Biochemist: The target is a DUF2069 domain-containing protein from Aeromonadaceae: MTTALARKLALTGYLGLIAWVALWHGVLSPHPELGAGFMLTMWLPWLFIPMPGMLRGNPYTHAWAVFLIMPYFLHSLTLLWVDEGERWLALVELLLATTMFIGNSYYAKLRGRELGLSIRKKKKD

The starting minibinder is: SPAEYEYYERYLRYVSTEKVVTLLIIILMILYYKYFADAFGEAEEEDDDDDDDEEAEEEFGIVERVAIFMIGFFLILLILPP

In silico complex, binder last:
Amino acid sequence: MTTALARKLALTGYLGLIAWVALWHGVLSPHPELGAGFMLTMWLPWLFIPMPGMLRGNPYTHAWAVFLIMPYFLHSLTLLWVDEGERWLALVELLLATTMFIGNSYYAKLRGRELGLSIRKKKKD
Amino acid sequence: SPAEYEYYERYLRYVSTEKVVTLLIIILMILYYKYFADAFGEAEEEDDDDDDDEEAEEEFGIVERVAIFMIGFFLILLILPP
């Protein structure tokens, strides 16, 4: 897997997840009691925290952003297992989060190695 | 009240599933952090005293803080009663 492919996967999953969360809770299946605004406020702002670094290609941002998508894994996996009403929505969320996870993992590793060799390695002499 | 009992049992299954998935995610986050510690080569030990490494040290410090925050958050979710 190349660094460019890993970045494409990461950004595709990341931007897709943002769009899907907004679409899911704003239009397709807004929460009947809490409302679309509340659900978007609970789920959407977290995804914008890493956006500047993700768009710049900072490998450290890609590394820590994965931790921020872990609640989306919890949400999608739980719904897939127990909820028949929103299972397809949860499957798409899971696929997008998985895509971001894979892309971020490889990109952070590959790009970090490129930069790490020039930044982190100190000659021991 | 069989219908109410069935609804209550489905609710309990939802909570039980959430606890199991939370535990798995905590394990995944710990393994993922170790993966990045290997990838960057300096996360396993204290950083060297070097001005050239200050920016990388600060950025990896962010990774560590986010990891601790999220692991702690999921641990709280796991421990709290439903």
């Amino acid at each position: 897997m190349t660094t460019a492919l890993a970045r494409k996967l990461a950004l595709t999953g990341y931007l897709g997840l943002i769009a899907w969360v907004a679409l899911w809770h704003g239009v397709l299946s807004p929460h009947p009691e809490l409302g679309a605004g509340f659900m978007l406020t609970m789920w959407l702002p977290w995804l914008f925290i890493p956006m500047p670094g993700m768009l710049r290609g900072n490998p450290y941002t890609h590394a820590w952003a994965v931790f921020l998508i872990m609640p989306y894994f919890l949400h999608s996996l739980t719904l897939l297992w127990v909820d028949e009403g929103e299972r397809w929505l949860a499957l798409v969320e899971l696929l997008l989060a998985t895509t971001m996870f894979i892309g971020n993992s490889y990109y952070a590793k590959l790009r970090g190695r490129e930069l790490g060799l020039s930044i982190r390695k100190k000659k021991k002499d | 009240s069989p219908a109410e009992y069935e609804y209550y049992e489905r609710y309990l299954r939802y909570v039980s599933t959430e606890k199991v998935v939370t535990l798995l995610i905590i394990i995944l986050m710990i393994l993922y952090y170790k993966y990045f510690a290997d990838a960057f080569g300096e996360a396993e030990e204290e950083d060297d005293d070097d001005d050239d490494d200050e920016e990388a040290e600060e950025e990896f410090g962010i990774v560590e803080r986010v990891a601790i925050f999220m692991i702690g958050f999921f641990l709280i979710l796991l421990i709290l009663p439903p």

Every structure and binding outcome here is a computational prediction rather than a measurement.

What does p.Ile25Pro/p.Leu28Asn/p.Asp48Glu do to the binder?

Structural biologist: The modelled interface deteriorates sharply, and no reliable pose emerges. In the starting binder's first helix, Ile25 rests against target Met70, Phe73 and Leu74, and Leu28 against Met70; position 48 is in a loop without lasting contact. A helix-breaking proline is the likeliest cause, though it isn't tested alone. The start remains the working design.

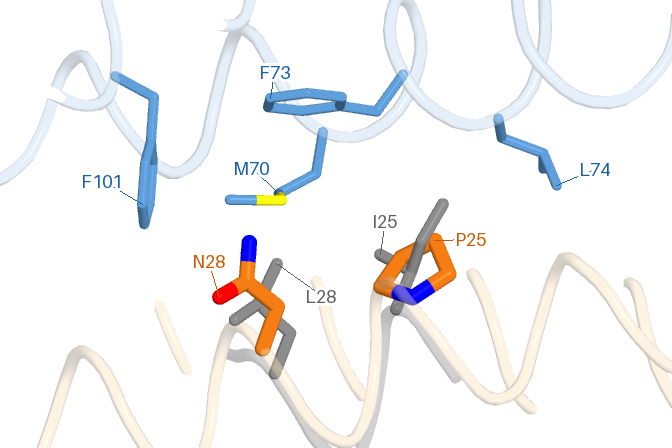
Binder mutations p.Ile25Pro/p.Leu28Asn near target Met70, Phe73, Leu74 and Phe101, with old side chains gray, new ones orange and target residues blue. Dashes in these pictures mark polar contacts in a single prediction; the text follows the consensus of the predictions, so the two can differ.

Biochemist: And p.Leu28Glu alone?

Structural biologist: Computed binding is essentially unchanged. Glutamate gives up leucine's contact with target Met70 and only grazes Phe101. Nearby, binder Tyr32 shifts its hydrogen bond from the target's Ala63 backbone to Ser105. Leucine seems dispensable in this setting, but the working design keeps it.

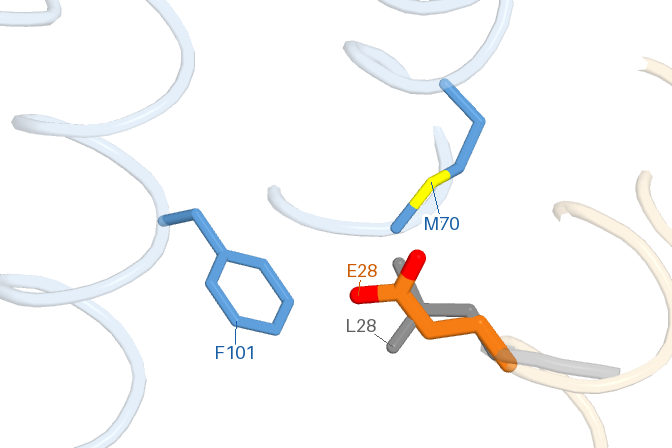
Binder p.Leu28Glu beside target Met70 and Phe101.

Biochemist: How about p.Asp53Val/p.Glu54Lys/p.Phe74His, in the second helix?

Structural biologist: It is about level by the score and isn't adopted. The binder's Val53 settles against target Arg120, while position 54 stays uninvolved. His74 retains phenylalanine's contacts with target Met70 and Pro71 but loses Leu74, so a smaller, more polar ring appears tolerable.

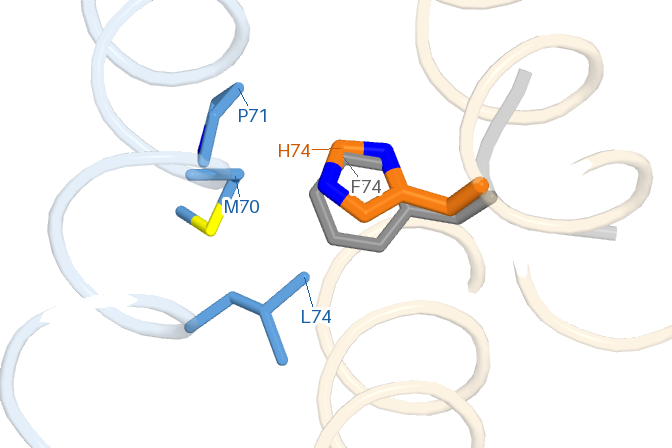
Binder p.Phe74His with target Met70, Pro71 and Leu74.

Biochemist: What comes of p.Glu18Met/p.Val66Leu/p.Ala67Arg/p.Phe74Ile?

Structural biologist: It is predicted to impair binding severely, leaving no trustworthy pose, so it is dropped. Binder Glu18 and Phe74 originally touch target Leu74, Val66 meets Trp64, Phe67 and Leu68, and Ala67 faces the target's Phe67 ring. Added bulk at 66 and 67, with a charge against that ring, may keep the helix from seating.

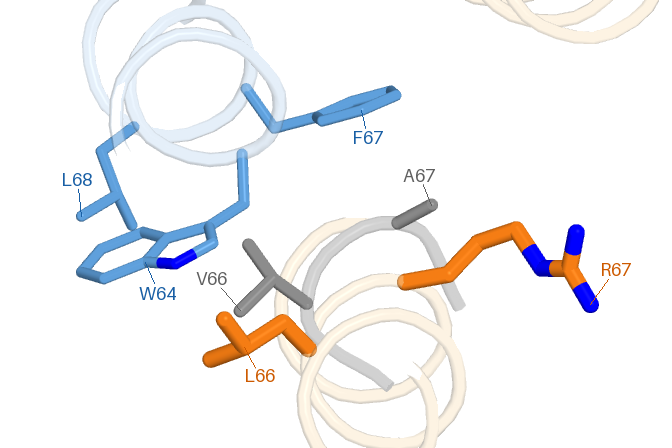
Binder p.Val66Leu/p.Ala67Arg, laid onto the earlier design's pose, with target Trp64, Phe67 and Leu68.

Biochemist: What about p.Tyr32Gln?

Structural biologist: The modelled interface improves, and this becomes the working design. Tyrosine hydrogen-bonded to the target's Ala63 backbone; glutamine bonds to Ser105 instead, while still lying against Phe67 and Phe101. Binder Leu28 now reaches target Phe101, and binder Phe36 reaches target Val66. The slimmer side chain plausibly lets its neighbours nestle closer.

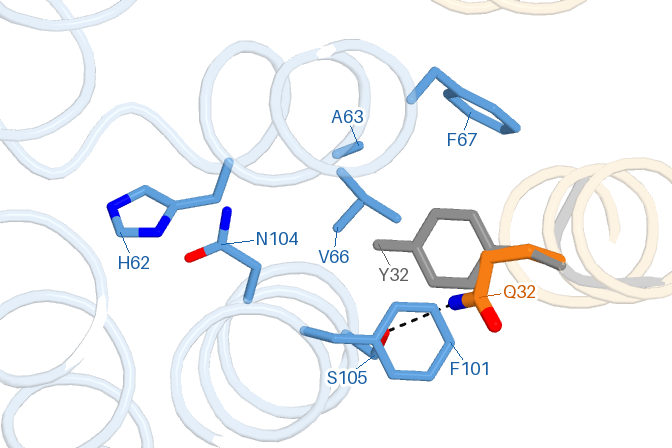
Binder p.Tyr32Gln among target Ala63, Val66, Phe67, Phe101 and Ser105.

Biochemist: And p.Arg13Ile/p.Tyr33Ser/p.Phe40His/p.Ala67Tyr?

Structural biologist: Computed binding goes down steeply, with no dependable pose, and the variant is discarded. Binder Arg13 and Tyr33 were marginal contacts, but Phe40 sat against target Pro59, Tyr60 and Ala108, a patch that may dislike polar histidine. Enlarging binder Ala67 could again crowd target Phe67. I can't separate those effects.

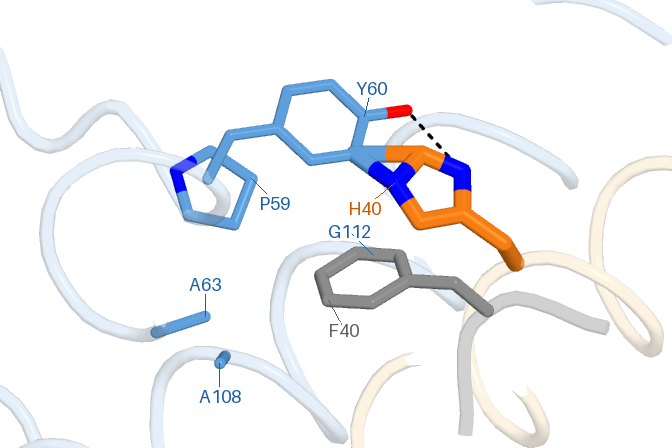
Binder p.Phe40His near target Pro59, Tyr60, Ala63, Ala108 and Gly112.

Biochemist: Where does p.Glu18Gln/p.Ala37Tyr/p.Glu42Gly/p.Phe74His land?

Structural biologist: It is expected to enhance affinity and is carried forward. Binder Tyr37 reaches Ile119 in a target loop, where alanine made no lasting contact, and binder Phe60 joins it. Gln18 and Gly42 only brush the target, and His74 again gives up target Leu74. The hydrophobic cluster around Ile119 is an attractive explanation, although no variant isolates it.

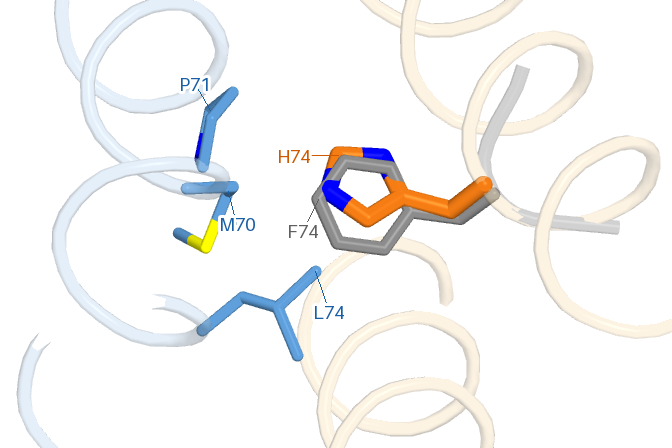
Binder p.Phe74His alongside target Met70, Pro71 and Leu74.

Biochemist: What happens with p.Phe36Tyr/p.Glu59Pro/p.Val66Leu?

Structural biologist: It is far inferior by the score, so the working design stands. Binder Tyr36 hydrogen-bonds to the target's Ala63 backbone but loses phenylalanine's contacts with Val66 and Ser105. Pro59 still touches target Tyr60, and Leu66 adds target Phe67. The contacts hardly explain so large a drop; proline may strain the second helix, or the larger side chains may fit poorly.

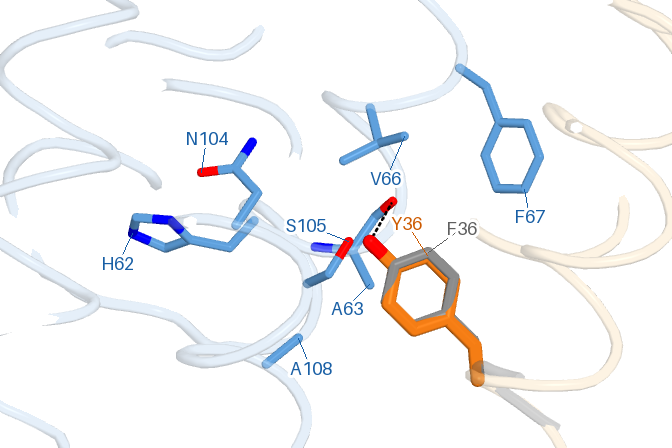
Binder p.Phe36Tyr with target Ala63, Val66, Phe67, Ser105 and Ala108.

Biochemist: And p.Glu46Asp/p.Glu59Leu/p.Phe60Leu/p.Ile62Met?

Structural biologist: That is expected to reduce affinity and isn't kept. Binder Leu59 and Met62 preserve contacts with target Tyr60 and Trp64, respectively, but the shorter Asp46 loses Arg120. Leu60 lets go of target Ile119, as does binder Tyr37, and binder Phe40 loses its backbone hydrogen bond to it. The aromatic ring at 60 may help hold that loop.

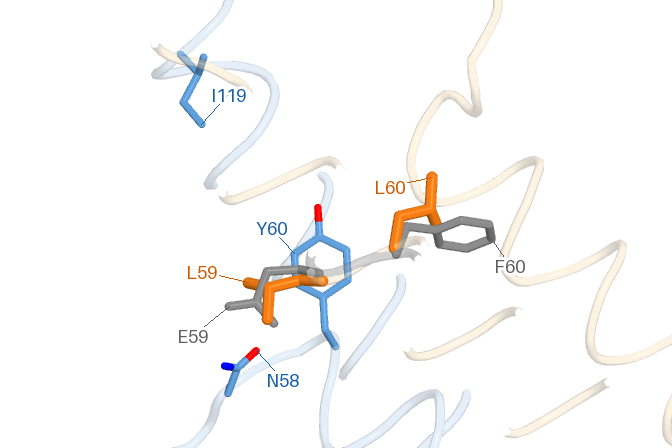
Binder p.Glu59Leu/p.Phe60Leu near target Asn58, Tyr60 and Ile119.

Biochemist: How does p.Arg13Lys/p.Thr17Val/p.Glu59Gln/p.Phe73Ser fare?

Structural biologist: Computed binding goes up, giving a new working design. Binder Lys13 leans on target Val82, which arginine only skimmed. Val17 keeps threonine's partners, target Thr78, Trp81 and Val82, and swapping a hydroxyl for a methyl probably suits that largely nonpolar patch. Gln59 stays on target Tyr60, and position 73 remains uninvolved. Binder Glu57 also gains a salt bridge to target Arg120, so the credit is hard to assign.

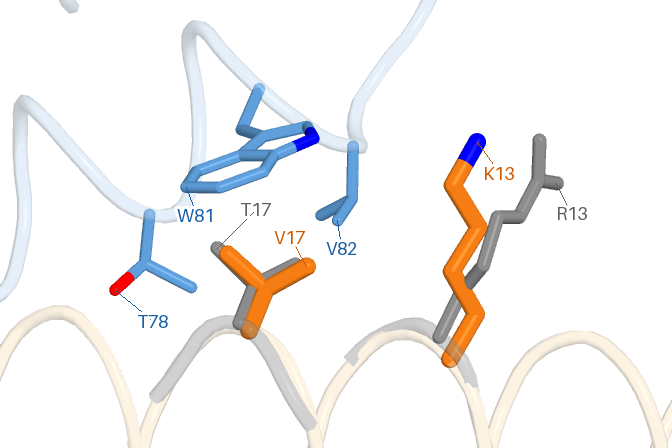
Binder p.Arg13Lys/p.Thr17Val against target Thr78, Trp81 and Val82.

Biochemist: What of p.Thr22Ala/p.Tyr35Phe/p.Ala56Asp?

Structural biologist: It is predicted to improve binding and takes over as the working design. Binder Ala56 scarcely met the target, whereas aspartate hydrogen-bonds to Tyr60 and the Ser118 backbone and touches Leu117. Phe35 stays against target Ser105 and Lys109 without tyrosine's hydrogen bond, and position 22 remains peripheral. A salt bridge from binder Asp50 to target Lys121 replaces the one to Arg120. Asp56 looks the likeliest contributor, tying a target helix to the loop.

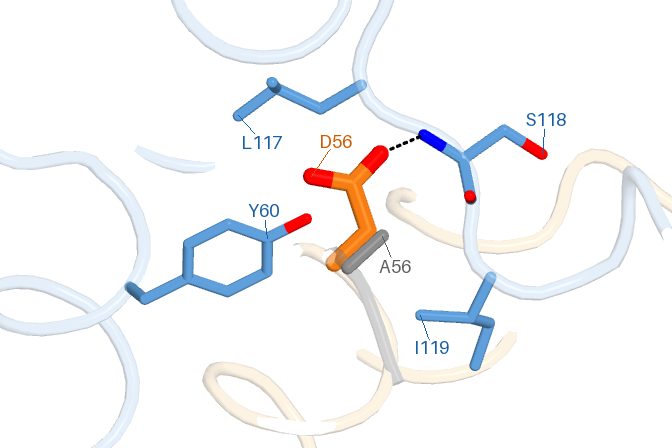
Binder p.Ala56Asp with target Tyr60, Leu117, Ser118 and Ile119.

Biochemist: And p.Ile25Leu/p.Glu46Val/p.Val66Ser?

Structural biologist: The modelled interface holds roughly steady, and the working design stays. Binder Leu25 keeps target Phe73 and trades Met70 for Leu74. Ser66 exchanges target Trp64 and Leu68 for Phe67, while Val46 just grazes Lys121 and Lys122. Position 66 appears to accept a smaller residue, whereas both variants with leucine there fare badly.

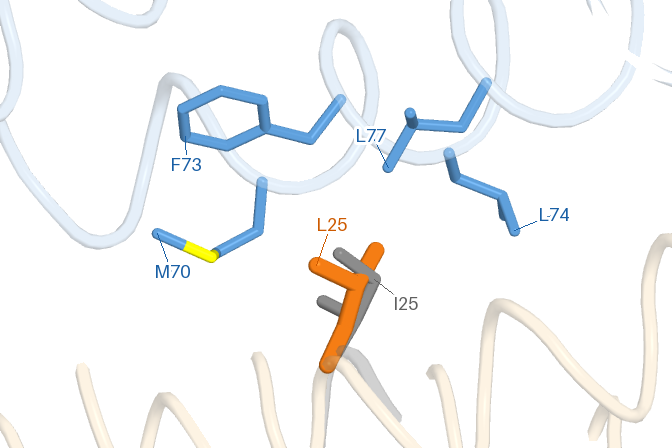
Binder p.Ile25Leu beside target Met70, Phe73, Leu74 and Leu77.

Biochemist: What does p.Leu28Asp/p.Phe35Lys/p.Asp48Leu/p.Leu77Trp give?

Structural biologist: Computed binding goes down, so it is set aside. Binder Asp28 loosens leucine's hold on target Met70 and Phe101. Lys35 loses Ser105 and Lys109, perhaps repelled by the target's lysine. Positions 48 and 77 stay marginal, but binder Asp50 loses its salt bridge. Since glutamate was tolerated at 28 earlier, I wouldn't blame that position's charge alone.

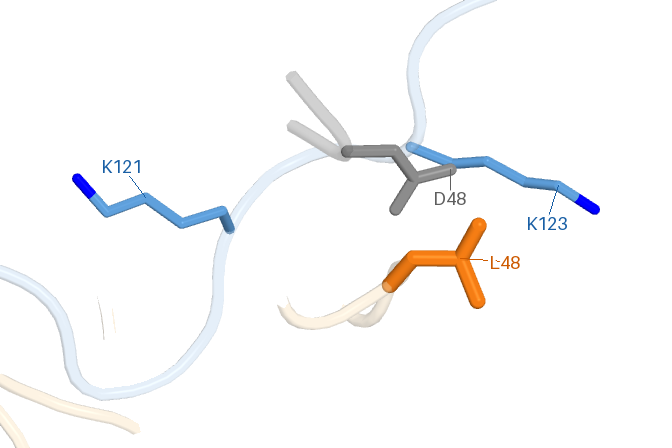
Binder p.Asp48Leu near target Lys121 and Lys123, with the old binder laid onto the new pose.

Biochemist: How about p.Phe40Trp/p.Asp48Val/p.Asp53Asn/p.Ile62Ala?

Structural biologist: The modelled interface deteriorates, and the mutations are left behind. Binder Trp40 gains target Ala63 and Gly112 but loses Leu117, and Ala62 hardly reaches Trp64. Although Val48 touches target Lys121, Asn53 loses aspartate's contact with it and the hydrogen bond to the Lys122 backbone. Binder Asp50's salt bridge goes too. Removing acids beside this basic stretch may contribute.

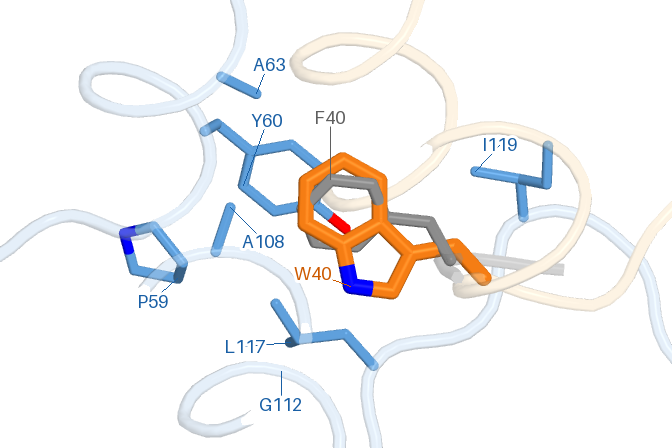
Binder p.Phe40Trp among target Pro59, Tyr60, Ala63, Ala108, Gly112, Leu117 and Ile119.

Biochemist: And p.Arg10Tyr/p.Val21Thr/p.Met70Ser?

Structural biologist: It is inferior by the score and isn't retained. Binder Tyr10 adds contact with target Val82 and a hydrogen bond to Asp83. However, Thr21 loses target Trp81, and Ser70, despite bonding to the target's Phe67 backbone, abandons Leu68 and Pro71. The new hydrogen bonds apparently cannot repay the lost hydrophobic packing.

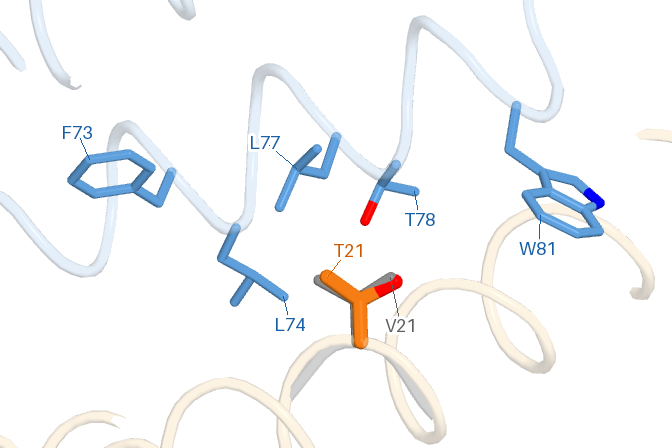
Binder p.Val21Thr with target Leu74, Leu77 and Trp81.

Biochemist: What about p.Tyr14Glu/p.Asp53Ile/p.Asp56Val/p.Glu57Tyr?

Structural biologist: It is predicted to impair binding, so the working design is unchanged. Binder Glu14 loses target Thr78, and Ile53 and Tyr57 find no stable partner. Val56 cannot make aspartate's hydrogen bonds to target Tyr60 and Ser118, and binder contacts with Ile119 and Lys121 fall away. Valine was tolerated at 53 before these acids engaged the loop, so their value probably depends on the surrounding network.

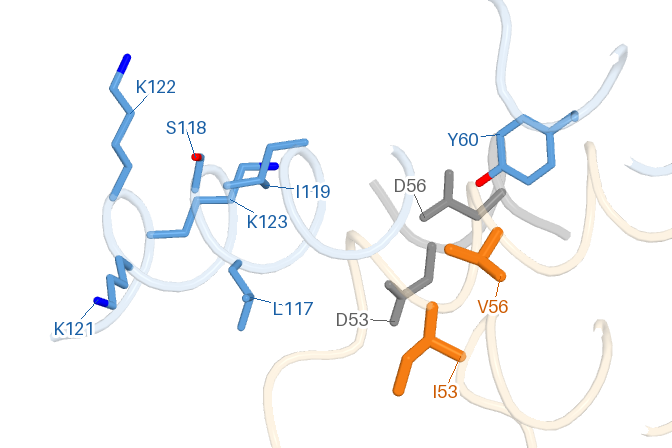
Binder p.Asp53Ile/p.Asp56Val near target Tyr60, Leu117, Ser118, Ile119, Lys121 and Lys122.

Biochemist: Which design is best overall?

Structural biologist: The working design that gained p.Thr22Ala/p.Tyr35Phe/p.Ala56Asp. It is far superior to the start by the score, with a confidently predicted interface: SPAEYEYYERYLKYVSVQKVVALLIIILMILQYKFFYDAFGGAEEEDDDDDDDEEDEEQFGIVERVAIFMIGSHLILLILPP

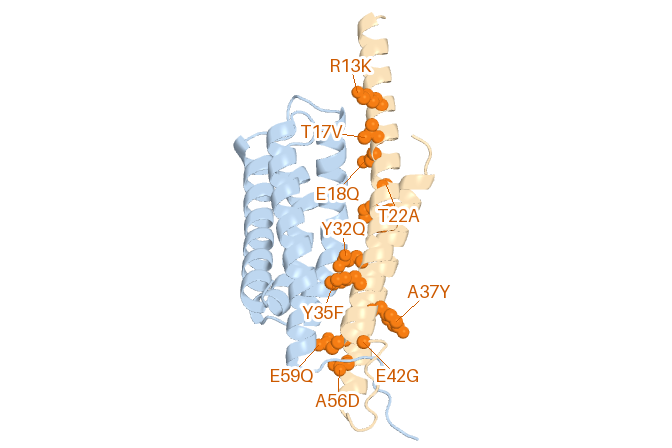
The whole final complex, with the target pale blue, the binder pale orange and side chains that differ from the start as orange spheres.

Biochemist: So what does this target want from a binder?

Structural biologist: The predictions favor mostly hydrophobic side chains along the target's helices. In the binder's first helix, Tyr14, Val17 and Val21 cover target Leu74 through Val82, isoleucine or leucine at 25 meets Phe73, and phenylalanines at 35, 36 and 40 cover the surface around Ala108. In the second, binder Ile62, Val66, Ala67 and Met70 line target Trp64, Phe67, Leu68 and Pro71.

They also favor well-placed polar groups. Binder Gln32, bonding to target Ser105, is the only gain traced to a single mutation. At the target's loop, the preferred arrangement is binder Tyr37 and Phe60 around Ile119, Asp56 linking Tyr60 and Ser118, and Asp50 and Asp53 beside Lys121.

The models argue against helical prolines, extra bulk at binder positions 66 and 67, polar replacements at 21, 35, 40 and 70, and stripping the acids that hold the loop. Those warnings come from combined mutations, so each remains an inference.